# A minibinder against a death-on-curing family toxin

The target was a type II toxin-antitoxin system death-on-curing family toxin from Enterococcus.

Target sequence: MVEEYNYIDIEHAIKTHDMLLEKTGGLSGIKEKGLLDSSLYHIQNDVYYPTFEEKITHLMFSIAKNHAFMDGNKRTSISLGAYFLLINGYPSWIVSKFIIDMEDLILLLVEDILSKEQFGEFLALIISENPIPDKLQLLLINSLAELQKREKERN

Starting binder: MTEELEELLEEAAENLEEAKERYDNGEVPEEVVDRADRKVILALVKLIQAQEENVESLRRYLRR

Here is the predicted structure of the unmutated complex.
Amino acid sequence: MVEEYNYIDIEHAIKTHDMLLEKTGGLSGIKEKGLLDSSLYHIQNDVYYPTFEEKITHLMFSIAKNHAFMDGNKRTSISLGAYFLLINGYPSWIVSKFIIDMEDLILLLVEDILSKEQFGEFLALIISENPIPDKLQLLLINSLAELQKREKERN
Amino acid sequence: MTEELEELLEEAAENLEEAKERYDNGEVPEEVVDRADRKVILALVKLIQAQEENVESLRRYLRR
């Protein structure tokens, strides 16, 4: 057995997106199926993504930034990340915490306030249940302040 | 059981719709909507996982 993780297939990824938009609002449907398929396939390559943390980080990054779906790419990114955790045996209470924490983190990523690498550092700590070190807590506080500033400027 | 998860998802979706209406009317803060949304996400992914496990179990049985 070469593979040690359970991966999301494209049918379940599209189903997750479509059901999410049906229940929470927005336009369901896939705009760029090839981009989604590429993202789901690419993370299976252990040469480029040797750890689960790197795999889930890239998955969420690519879904949120590449706009494979008509709408709800950020929410779909969180939902597919949560599903990826569940099918790999993460307990429901970690997945629940992950969903809560990712709301702000995914926005910081999409706004380019956090780099992909910084986003992945927070993600890894969340799913491993490790405390966030003081340096990263300060980064998070400053990043959230910047996000709030940008949101005020858009109004 | 998937039936229970389907009911939990539908309840979460109804609660989200109610939260959105109350937010639009100024009755609750946006955080109430956000919390309801998170519950929909969790219920949804748990249902999808449970449906896949049932299909795979049936496939293994039929291969005998």

Every structure and binding outcome here was predicted by computer, and none was measured.

## The edge of helix 1 and the middle of helix 2

We begin with N25D, on the binder's first helix, where the asparagine had no lasting contact with the target. The complex was predicted to stay about as stable as before. The aspartate found no partner either, which probably explains the indifference. The starting design remained the reference, meaning the best design so far.

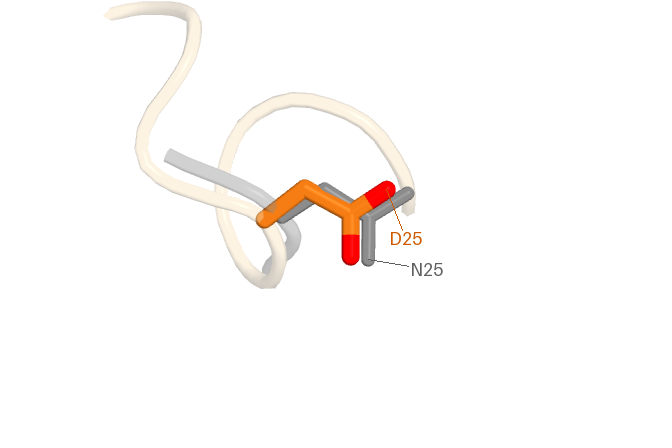
N25D, with no target residue near enough to draw; close-ups show old side chains in gray, new ones in orange and target residues in blue. The close-ups each come from a single predicted structure, whose polar contacts are dashed; the description keeps to bonds found in a majority of the models.

On helix 2, L44A shortened a leucine that lay against the target's M19 and L20. It made for a worse predicted binder. No reliable pose emerged, suggesting that alanine was too small to cover this greasy patch.

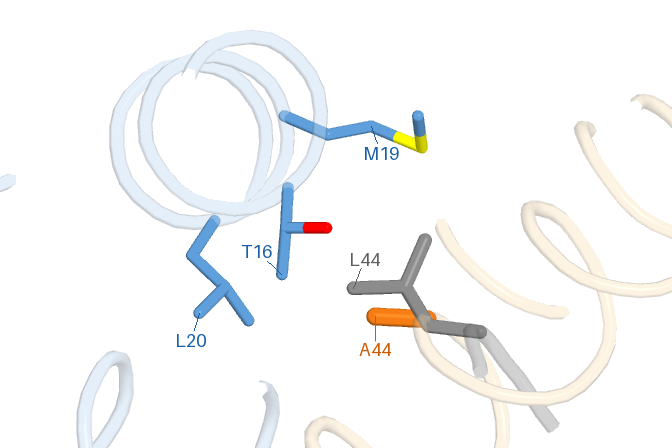
L44A beside the target's T16, M19 and L20.

One turn back, I41D replaced an isoleucine resting on the target's S79 and I99. In the model, this mutant bound less avidly. Its placement was again uncertain, and burying a charge against I99 was the likely cost.

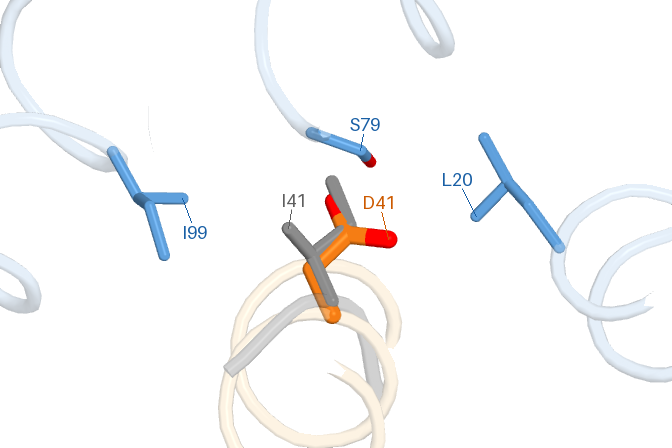
I41D laid onto the earlier pose, with the target's L20, S79 and I99.

## Helix 2 around the target's Y83

I48M changed a residue that sat against the target's T16, M19 and Y83. Predicted affinity rose, and this mutant became the reference. The methionine kept Y83 and reached H12 and K15, while the binder's L44 picked up T16. The binder's E52 lost its hydrogen bond to H12, and its D34 no longer lay near the target's like-charged E103. A flexible, unbranched chain may have fitted this site better.

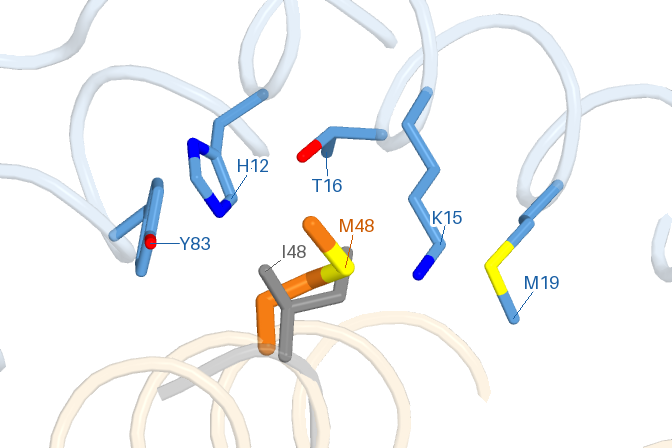
I48M among the target's H12, K15, T16, M19 and Y83.

Next door, Q49A removed a glutamine that leaned on the target's L86 and hydrogen-bonded to its backbone. Computed binding went up, so the mutation was kept. Alanine touched both Y83 and L86, and the binder's L42 gained contact with S96. A snug nonpolar fit was apparently worth more than the hydrogen bond.

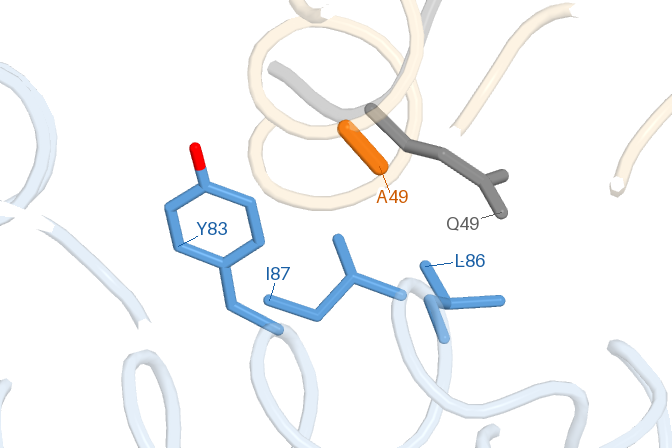
Q49A with the target's Y83, L86 and I87.

L44F put an aromatic ring in place of the leucine now covering the target's T16, M19 and L20. The target was predicted to be engaged far worse than by the reference. The model found no convincing pose, perhaps because the rigid ring was too bulky.

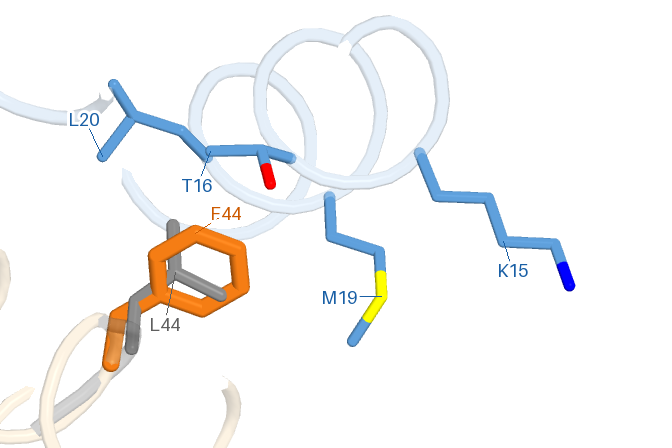
L44F near the target's K15, T16, M19 and L20.

V45A trimmed a valine surrounded by the target's S79, A82, Y83 and L86. The modelled complex strengthened, giving a new reference. Alanine retained A82 and Y83. The binder's D37 gained a salt bridge to R75 and its E52 met I87, although L42 let go of S96. The smaller side chain may have let the helix settle more comfortably.

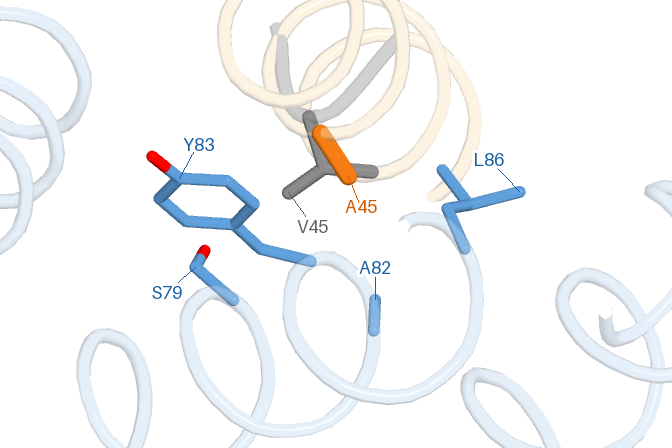
V45A facing the target's S79, A82, Y83 and L86.

## The polar rim and the target's K23

K46D/E52K reversed two binder charges. K46 had touched the target's L86 and hydrogen-bonded to S92. E52 had lain on Y83 and I87, with hydrogen bonds to H12 and Y83, close to the like-charged D9. The pair made for a worse predicted binder. The pose was different, with D46 paired to the target's K23 and K52 grazing E103. Losing the original rim contacts may have mattered, but neither mutation was tested alone.

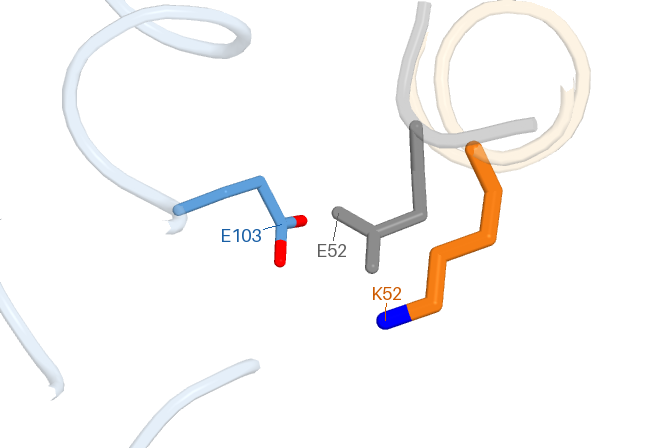
E52K with the target's E103, the old binder laid onto the new pose.

E10R/V40I altered a glutamate salt-bridged to the target's K23 and a valine resting on T24. This mutant was expected to bind far less avidly. The binder shifted, leaving R10 brushing S92 and I40 on Y83, and its D37 and R38 lost their hold on R75 and E103, respectively. Repulsion between arginine and K23 was plausible, though the extra bulk at 40 could also have contributed.

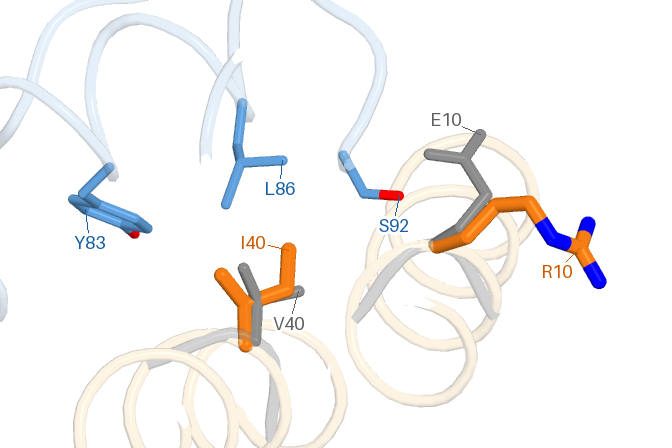
E10R/V40I with the target's Y83, L86 and S92, the old binder laid onto the new pose.

A13K lengthened an alanine tucked against the target's K23. Predicted affinity fell steeply. No dependable pose remained, and a long, positive side chain probably both crowded and repelled that lysine.

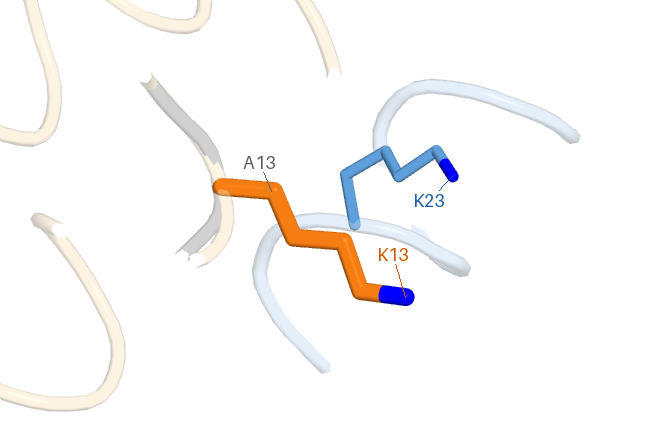
A13K laid onto the earlier pose, beside the target's K23.

## The hydrophobic patch by the target's T16

L44M returned to the leucine spanning the target's T16, M19 and L20. Computed binding went down sharply. Methionine held M19 and L20 but lost T16, a modest change for so large a drop. Since alanine and phenylalanine had also fared worse, leucine's particular shape seemed to matter.

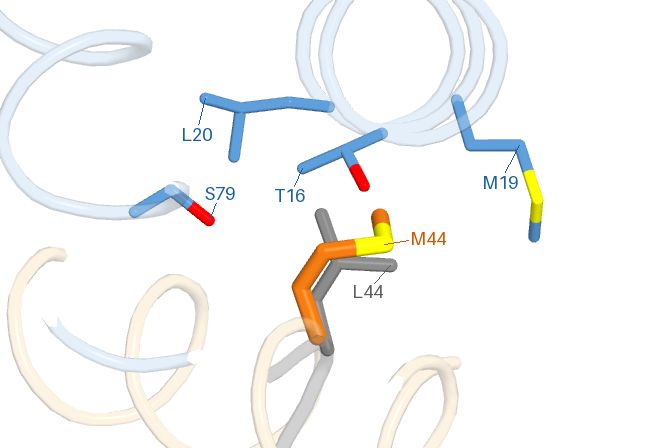
L44M with the target's T16, M19, L20 and S79.

M48L exchanged the methionine lying on the target's H12, K15 and Y83. In the prediction, the target was engaged far worse than by the reference. Leucine kept K15 and Y83 but traded H12 for T16. Like the original isoleucine, it was branched and missed H12, suggesting that methionine's reach was useful.

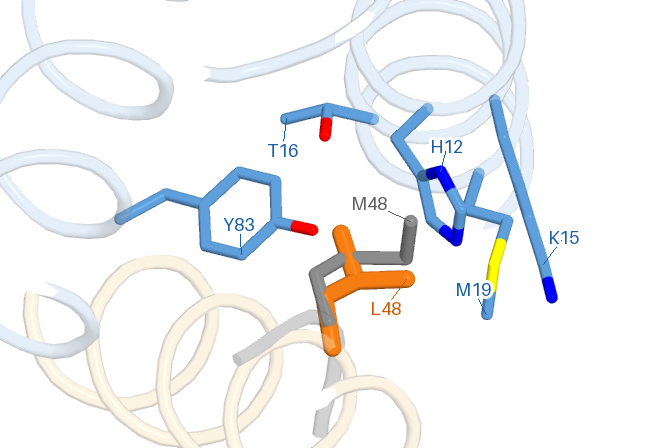
M48L among the target's H12, K15, T16, M19 and Y83.

## Helix 1 and the flanks of helix 2

K20R replaced a lysine hydrogen-bonded to the backbone of the target's T24. The modelled complex held about as well as before, so the reference stood. Arginine preserved the bond and also leaned on T24, while the binder's E52 slipped off I87. Either basic side chain could apparently do this job.

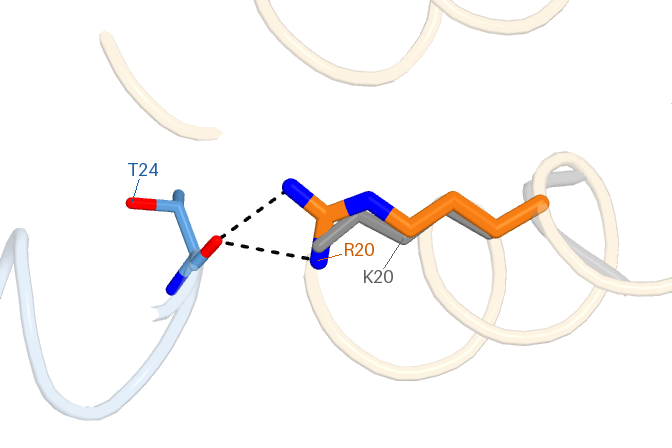
K20R beside the target's T24.

E10D/A13G shortened the glutamate paired with the target's K23 and the alanine pressed against it. Predicted binding was essentially unchanged, and neither mutation was kept. Aspartate maintained the salt bridge, glycine only skimmed K23, and the binder's V40 now touched it. Preserving the charge without crowding the lysine may have been enough.

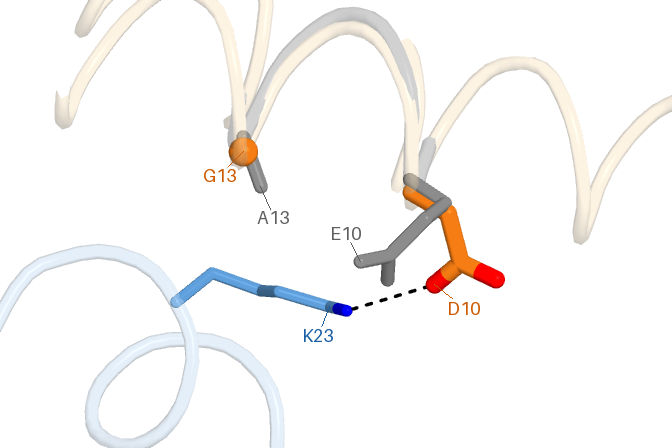
E10D/A13G around the target's K23.

Near the binder's C-terminus, R60E flipped the charge of an arginine that only brushed the target's N6. This mutant was expected to bind much like the reference, which stayed. Glutamate made no stable contact, so the position was probably too peripheral to matter.

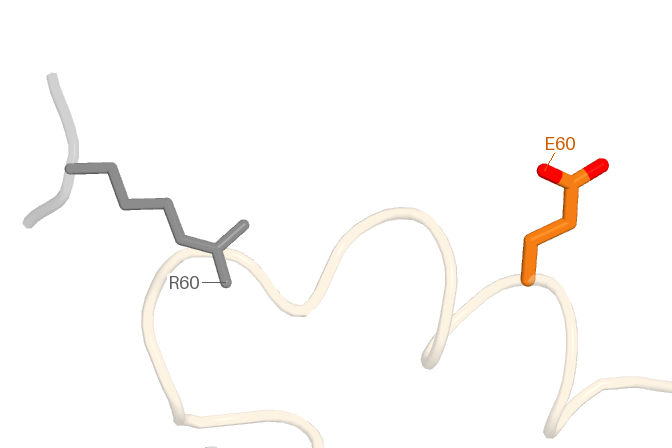
R60E, the old binder laid onto the new pose, with no target residue near enough to draw.

D37Q/E52W removed two acids from the binder. D37 had formed a salt bridge with the target's R75 but sat near E103, while E52 had contacted H12, Y83 and I87 but sat near D9. Predicted affinity rose, and both mutations were carried forward. Glutamine only grazed T24 and R75, and tryptophan lay against N6 and I87. Relief of charge repulsion and the new aromatic packing could each have helped, and their shares could not be separated.

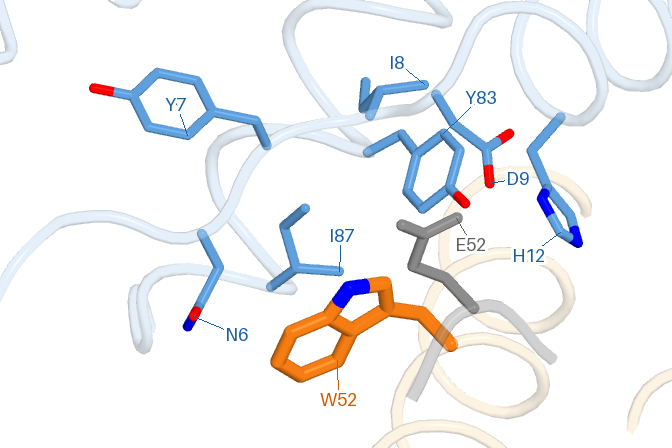
E52W with the target's N6, Y7, I8, D9, H12, Y83 and I87.

## The whole interface

The best design carried D37Q/V45A/I48M/Q49A/E52W. It was predicted to bind far better than the start, with a confidently modelled interface.

Final binder: MTEELEELLEEAAENLEEAKERYDNGEVPEEVVDRAQRKVILALAKLMAAQWENVESLRRYLRR

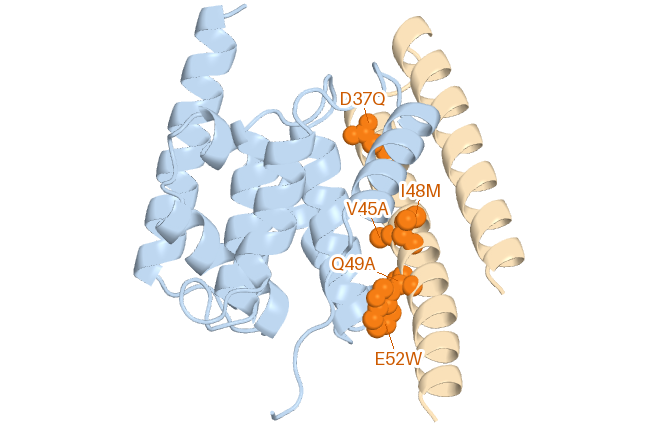
The final complex, with the target pale blue, the binder pale orange and the changed side chains as orange spheres.

So what did this target want? The predictions favored a nonpolar face on the binder's helix 2: isoleucine at 41 against the target's S79 and I99, leucine at 44 over T16, M19 and L20, and methionine at 48 reaching H12. They preferred small alanines at 45 and 49, beside the target's A82, Y83 and L86. Tryptophan at 52 and glutamine at 37 were favored as a pair.

On helix 1, the predictions supported an acid at 10 and a small residue at 13 next to the target's K23, with lysine or arginine at 20 bonding to the T24 backbone. Binder positions 25 and 60 tolerated the acids tried there. The changes to avoid, by these predictions, were aspartate at 41, the replacements tried for L44, branched side chains at 48, added positive charge facing K23, and the joint charge reversal at 46 and 52.